Client: A phenylalanine in one loop of my target, a PPPDE domain-containing protein from leotiomyceta, sits among several hydrophobic side chains of a 91-residue minibinder.

The target is: MASNSTSGPTVHYNVYIIYFNQATGPSHEGIALVPSQFPNQTAGRFYHVKGTVGMGMDYECRPGYNFGASRSYQKSSYQFQIPKSRLADFERIAQSRPPPHDPRALTERNPNPPVRDCAEWVVEVLNETKTALQGSSTNA

The starting binder is: SSVKELNLTMPKDKSGDLFQIIITGLPDDAESDLIRTGLIEAIAENPEKYKKDGTHIITLPDGSKWKVTIKIVKKEGKVITARVEVVKIPQ

The predicted pose of the binder on its target:
Amino acid sequence: MASNSTSGPTVHYNVYIIYFNQATGPSHEGIALVPSQFPNQTAGRFYHVKGTVGMGMDYECRPGYNFGASRSYQKSSYQFQIPKSRLADFERIAQSRPPPHDPRALTERNPNPPVRDCAEWVVEVLNETKTALQGSSTNA
Amino acid sequence: SSVKELNLTMPKDKSGDLFQIIITGLPDDAESDLIRTGLIEAIAENPEKYKKDGTHIITLPDGSKWKVTIKIVKKEGKVITARVEVVKIPQ
Repeated sequence: MASNSTSGPTVHYNVYIIYFNQATGPSHEGIALVPSQFPNQTAGRFYHVKGTVGMGMDYECRPGYNFGASRSYQKSSYQFQIPKSRLADFERIAQSRPPPHDPRALTERNPNPPVRDCAEWVVEVLNETKTALQGSSTNA
Repeated sequence: SSVKELNLTMPKDKSGDLFQIIITGLPDDAESDLIRTGLIEAIAENPEKYKKDGTHIITLPDGSKWKVTIKIVKKEGKVITARVEVVKIPQ
């Protein structure tokens, strides 16, 4: 992609995991897509699951979310780039991965096996996205 | 400097410039989130036009028009932030 100069700049998104501090337990995690032209950006397309594992989490997409302004913002961890033309593929994948829901979290202090939570959802979405990008370059 | 330090893990820009966009003039609600994305991405498509002080009109895909006023913050000659004040142009 680097040698094409006949059109305007090709927009890519940098893909980040955004971490948020929580009063108890592990960090909350979500996925942000930010134009690669702004490597230090703290707002962008944000995708996560919200709520609790025990009651059932829900998928949410927040376009243009100011994640860096959140009082609980911890850090952004870069993962990879995707071209803008693959945004719809990413969003389809994120919407297709079921949000965590495990009622054992309501009644058991240390469920065995451990509950699937927002971090596992994030990893699943990112892994499937990387696989889709590596396996296809031309199909709509 | 006036730019808040960010706790980011990201690829290094080979140019050495740190660059971000801070949009002001929009409330924190779902409709404004969509506008913010549109403005950020429109500016990303024309980076040389917007890496300097100035006023522009941006038309978003939904047809809305926005007056954007850009103030560049530099540190040691490097562009580090564009502060973008936005106002909707009435139809």

Consultant: That is the target's Phe38, met by a binder loop and the first helix. All structures here are computer models, and the outcomes are predicted from them, not measured. Each variant is compared with the template, the best design so far.

Client: What about tyrosine in place of Met10 and serine in place of Asp33 in the binder?

Consultant: Met10 touches the target's Pro39, and Asp33, on the helix, forms a salt bridge with its Arg62. The variant comes out behind in the prediction. No reliable pose emerges, so the cause stays open.

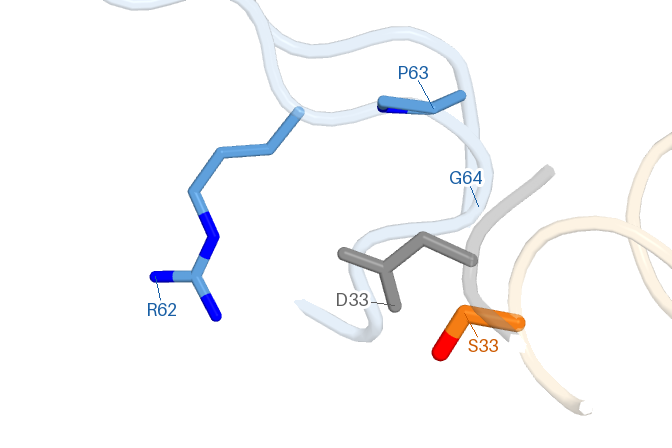
Serine in place of Asp33 near Arg62, Pro63 and Gly64, with the old side chain gray, the new one orange and target residues blue. Only one of the repeated predictions is pictured each time, with dashes for its possible hydrogen bonds; some don't hold up in repeat predictions, and the text doesn't count them.

Client: Glutamate in place of Ile43, with phenylalanine in place of Ala44?

Consultant: Both helix residues rest against the target's Phe38, and Ala44 also meets its Pro35. The modelled interaction gets much weaker, with no dependable pose. Charge or bulk may be unwelcome on this hydrophobic patch.

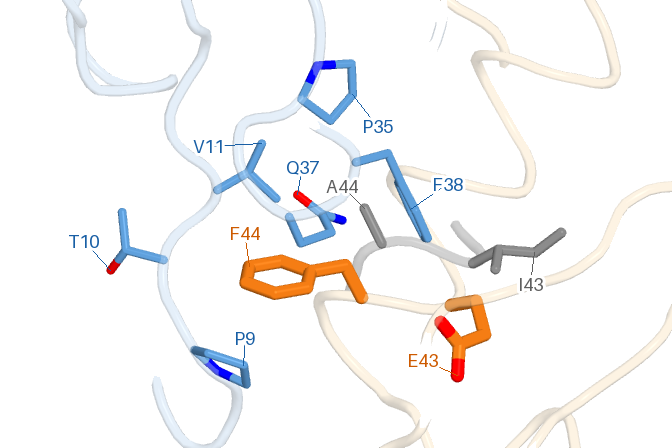
Glutamate in place of Ile43 and phenylalanine in place of Ala44, near the target's Pro35 and Phe38.

Client: Tryptophan in place of Leu8, and glutamine in place of Leu18?

Consultant: Leu8, in the first strand, contacts the target's Asn40, which Leu18 only grazes. This pair is predicted to bind far worse. Its placement is too uncertain to blame either change.

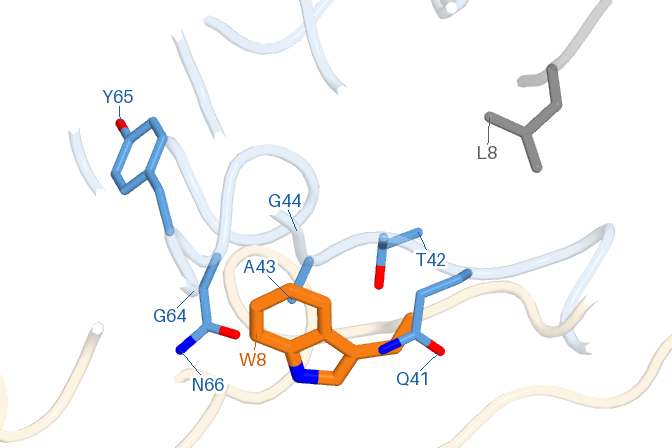
Tryptophan in place of Leu8, overlaid on the template's pose near the target's Gln41, Thr42 and Asn66.

Client: Methionine in place of Leu6, plus asparagine in place of Asp33?

Consultant: Leu6 brushes the target's Asn40, while Asp33 pairs with its Arg62. The changes are expected to reduce affinity sharply. Asparagine cannot form that salt bridge, but without a trustworthy pose the cause is unclear.

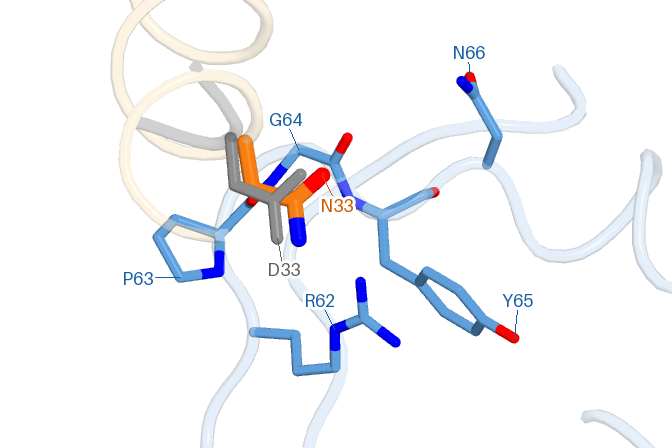
Asparagine in place of Asp33, overlaid on the template's pose beside the target's Arg62 and Pro63.

Client: Tyrosine in place of Leu8, and glutamate in place of Asp13?

Consultant: Leu8 lies against the target's Asn40; Asp13 has no lasting contact. The modelled interaction gets weaker, and the pose is uncertain. Position 8 may dislike aromatics, though neither ring comes as a lone change.

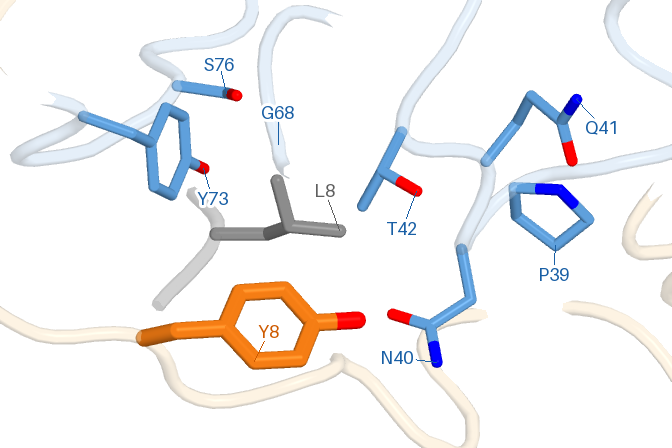
Tyrosine in place of Leu8, overlaid on the template's pose near the target's Pro39 and Asn40.

Client: Just valine in place of Ala44?

Consultant: Ala44 nestles against the target's Pro35 and Phe38, its backbone hydrogen-bonded to the target's Gln37. Valine comes out far behind in the prediction, with no settled pose. Probably little more than a methyl group fits, and valine also suits helices less well.

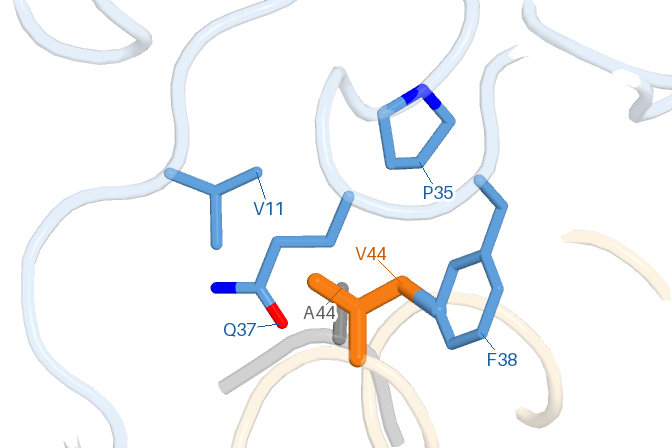
Valine in place of Ala44, beside the target's Pro35, Gln37 and Phe38.

Client: Serine in place of Asp33, with glutamine in place of Thr37?

Consultant: Asp33 pairs with the target's Arg62; Thr37 touches its Arg45 and Pro63 and hydrogen-bonds to its Gly64 backbone. This variant is predicted to bind far better and becomes the template. The binder shifts, giving up its salt bridges to Arg62, and its Gln37 bonds to the backbones of both Arg45 and Gly64. The longer amide plausibly helps, although the changes are not separated.

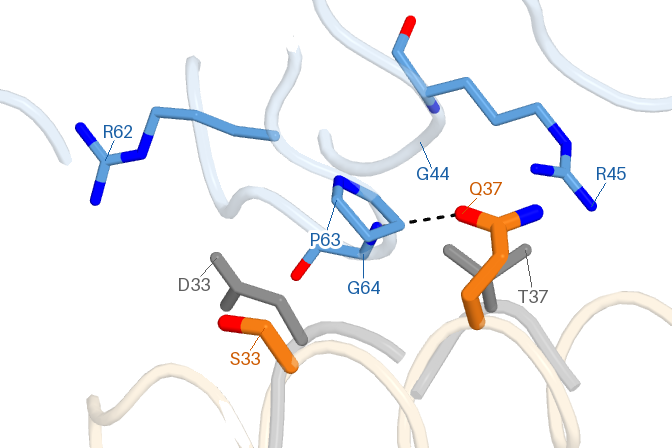
Serine in place of Asp33 and glutamine in place of Thr37, with the target's Arg45, Arg62 and Gly64.

Client: Glutamine in place of Phe19, and valine in place of Ile21?

Consultant: Both loop residues touch the target's Phe38, and their backbones bond to its Asn40 and Gln41 respectively. The modelled interaction gets stronger, so both changes carry forward. Those bonds survive a shift in pose, Val21 stays on Phe38, and Gln19 lies along the target's Pro39 and Asn40. That partly polar edge may suit glutamine, but the binder's first strand gains contacts too.

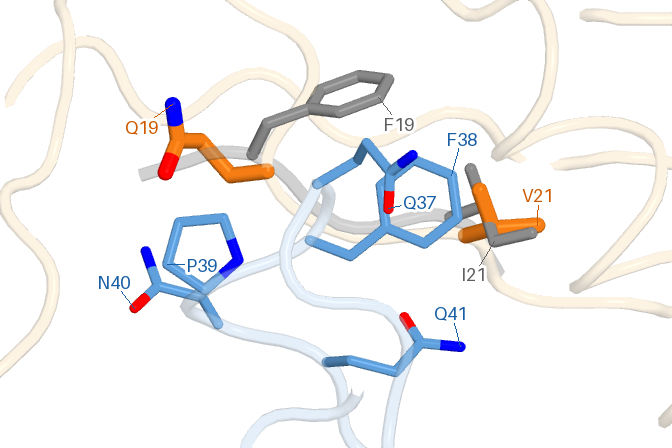
Glutamine in place of Phe19 and valine in place of Ile21, along the target's Phe38, Pro39 and Asn40.

Client: Phenylalanine in place of Leu6, and asparagine in place of the binder's Gln37?

Consultant: Leu6 now meets the target's Phe80, Lys130 and Leu133, while Gln37 bonds to its Arg45 and Gly64. The pair is expected to reduce affinity. Phe6 moves to the target's Ala43, and Asn37 keeps the Gly64 bond but loses Arg45. Asparagine may be too short, though either change could be responsible.

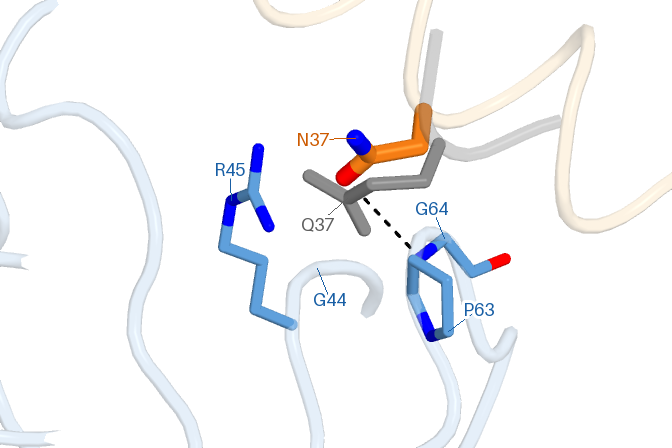
Asparagine in place of Gln37, near the target's Arg45, Pro63 and Gly64.

Client: Isoleucine in place of Leu18?

Consultant: Leu18 now leans on the target's Phe38. Predicted binding is about the same, and the template stays. Isoleucine keeps that contact, so either hydrophobic shape seems to serve.

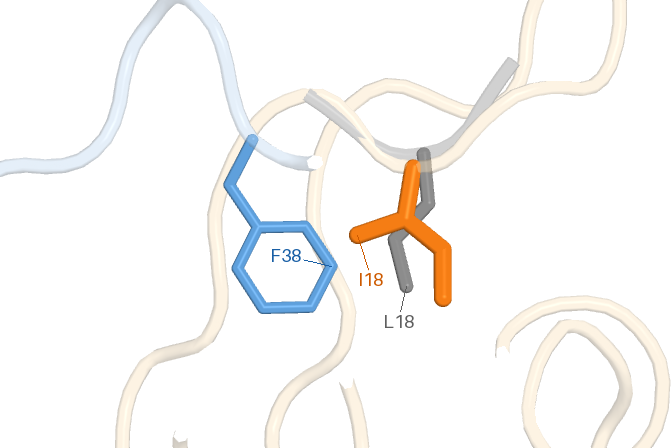
Isoleucine in place of Leu18, beside the target's Phe38.

Client: Lysine in place of Asp17?

Consultant: This loop residue has no persistent partner on the target. Lysine comes out ahead in the prediction and joins the template. It finds no partner either, and the shifted pose sheds some first-strand contacts, so the contacts leave the gain unexplained.

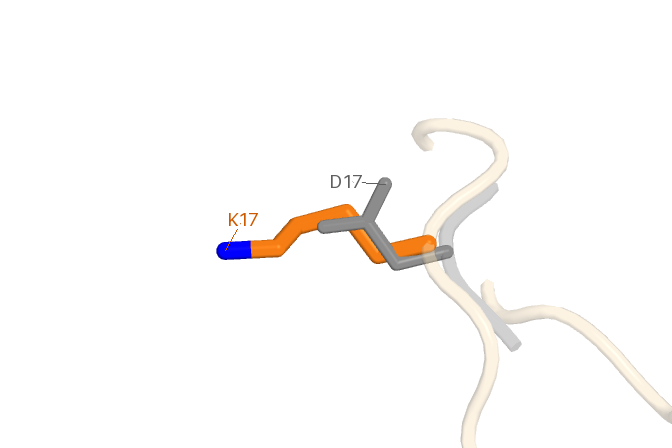
Lysine in place of Asp17, with no target residue close enough to draw.

Client: Lysine in place of the binder's Gly38?

Consultant: That helix glycine makes no regular contact with the target. With lysine, the binder is predicted to bind worse. The new side chain engages nothing, but the pose moves and the binder's Glu41 loses its salt bridge to the target's Lys84, suggesting an indirect cost.

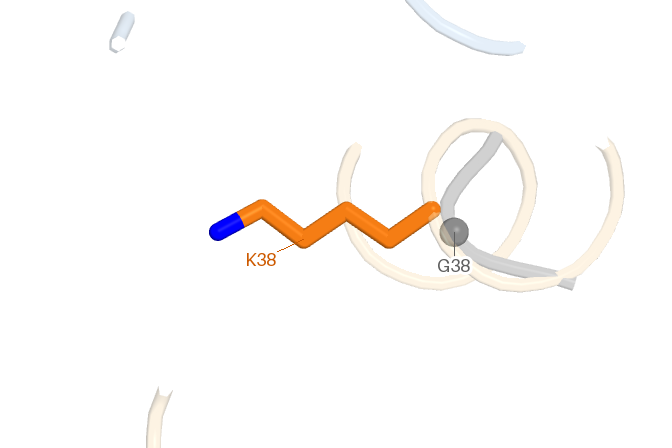
Lysine in place of Gly38, with no target residue near enough to show.

Client: Threonine in place of Arg36?

Consultant: Arg36 reaches from the helix to the target's Asn66 and hydrogen-bonds to its Gly64 backbone. The modelled interaction gets much weaker. Threonine still touches Gly64 but loses the bond and Asn66, probably for lack of reach.

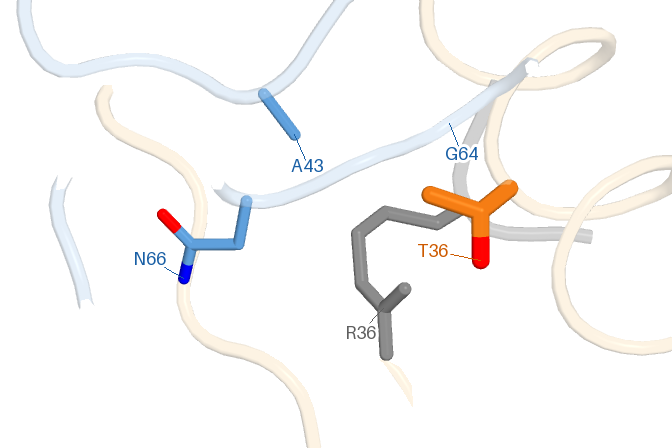
Threonine in place of Arg36, near the target's Gly64 and Asn66.

Client: Serine in place of Arg36, with serine in place of Pro61?

Consultant: Arg36 holds the target's Gly64 and Asn66; Pro61, in a loop, skims its Arg45 and Pro63. The variant comes out far behind in the prediction. Ser36 loses what threonine loses, Ser61 makes no stable contact, and the binder's Gln19 stops bonding to the target's Asn40. Losing arginine could be enough to explain this.

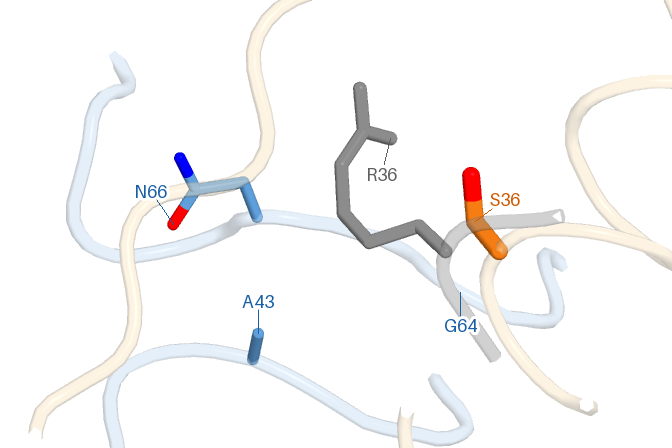
Serine in place of Arg36, near the target's Gly64 and Asn66.

Client: Tyrosine in place of both Ala44 and Glu45?

Consultant: Ala44 sits against the target's Pro35 and Phe38, and Glu45 pairs with its Lys84. A large reduction in affinity is expected, and no convincing pose appears. Crowding at position 44 would fit the earlier variants, while removing the acid may add to it.

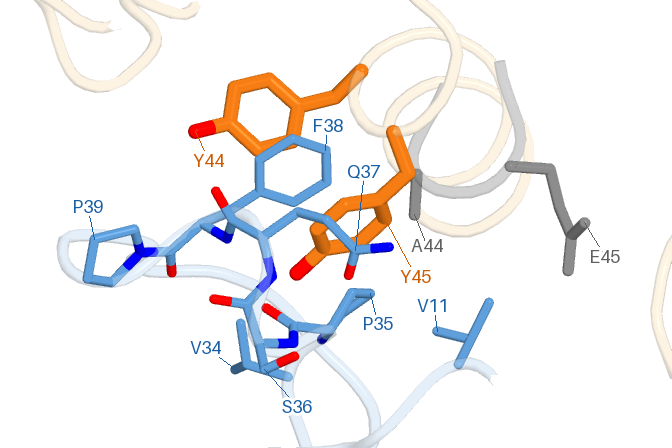
Tyrosine in place of Ala44 and Glu45, overlaid on the template's pose near the target's Pro35 and Phe38.

Client: Leucine in place of Val21, and isoleucine in place of the binder's Gln37?

Consultant: Val21 touches the target's Phe38, and Gln37 bonds to its Arg45 and Gly64. This combination is predicted to bind worse. Leu21 keeps valine's contacts, whereas Ile37 covers glutamine's patch without the hydrogen bonds. That loss is the likelier cause, though it is not isolated.

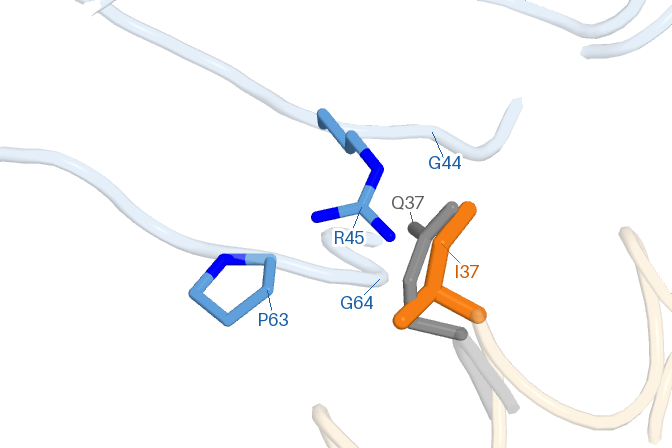
Isoleucine in place of Gln37, against the target's Arg45, Pro63 and Gly64.

Client: Valine in place of Ile43?

Consultant: Ile43 borders the target's Phe38. The modelled interaction is essentially unchanged, so the template stands. Valine still reaches the ring, suggesting the extra carbon matters little.

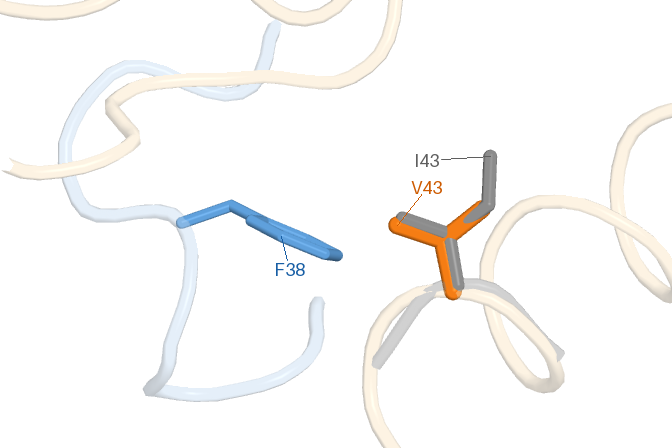
Valine in place of Ile43, beside the target's Phe38.

Client: Alanine in place of Glu41?

Consultant: Glu41, on the helix, hydrogen-bonds to the target's Tyr13 and forms salt bridges with its Arg45 and Lys84. Alanine is expected to reduce affinity greatly. Those links vanish, the pose shifts, and the binder's Gln37 loses its bonds to the target backbone. The acid probably anchors the helix.

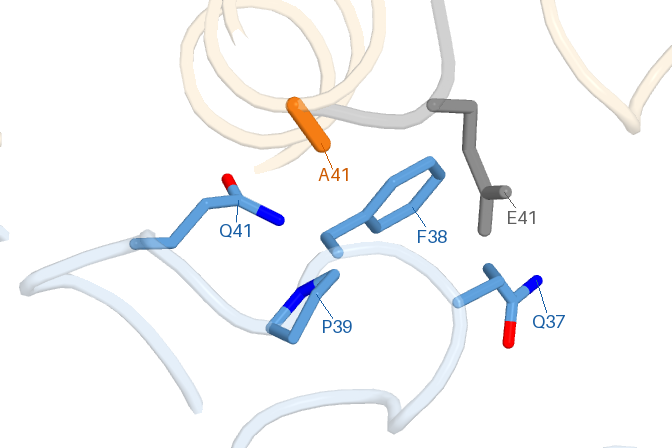
Alanine in place of Glu41, with the old binder overlaid on the new pose near the target's Gln37 and Phe38.

Client: Which design is best overall?

Consultant: The one carrying Lys17, Gln19, Val21, Ser33 and Gln37. It has a confidently modelled interface and is predicted to bind far better than the start.

Its sequence is: SSVKELNLTMPKDKSGKLQQVIITGLPDDAESSLIRQGLIEAIAENPEKYKKDGTHIITLPDGSKWKVTIKIVKKEGKVITARVEVVKIPQ

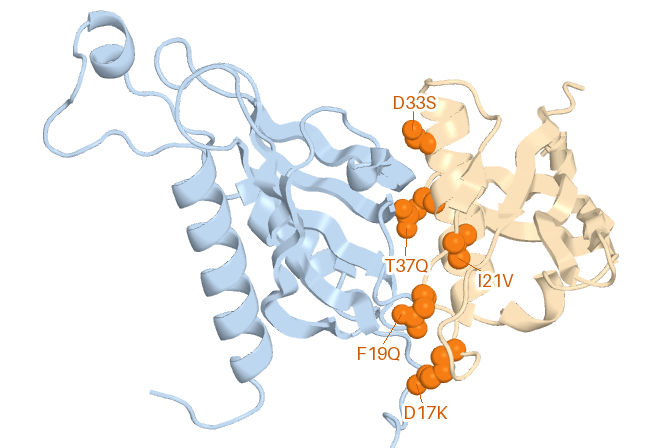
The final complex, with the target pale blue, the binder pale orange and side chains that differ from the start as orange spheres.

Client: So what does this target want from a binder?

Consultant: The predictions favor hydrophobic side chains around the target's Phe38, from binder positions 18, 21, 40 and 43, with a small alanine at 44. The binder's loop also hydrogen-bonds to the target's Asn40 and Gln41.

On the binder's helix, they favor long polar side chains: Arg36 and Gln37 to bond with the target backbone around Gly64 and Arg45, and Glu41 to engage the target's Tyr13, Arg45 and Lys84. They weigh against enlarging Ala44, shortening Arg36, removing the acid at 41 or putting lysine at 38 and, less certainly, against aromatics at 8 or a shorter or nonpolar residue at 37.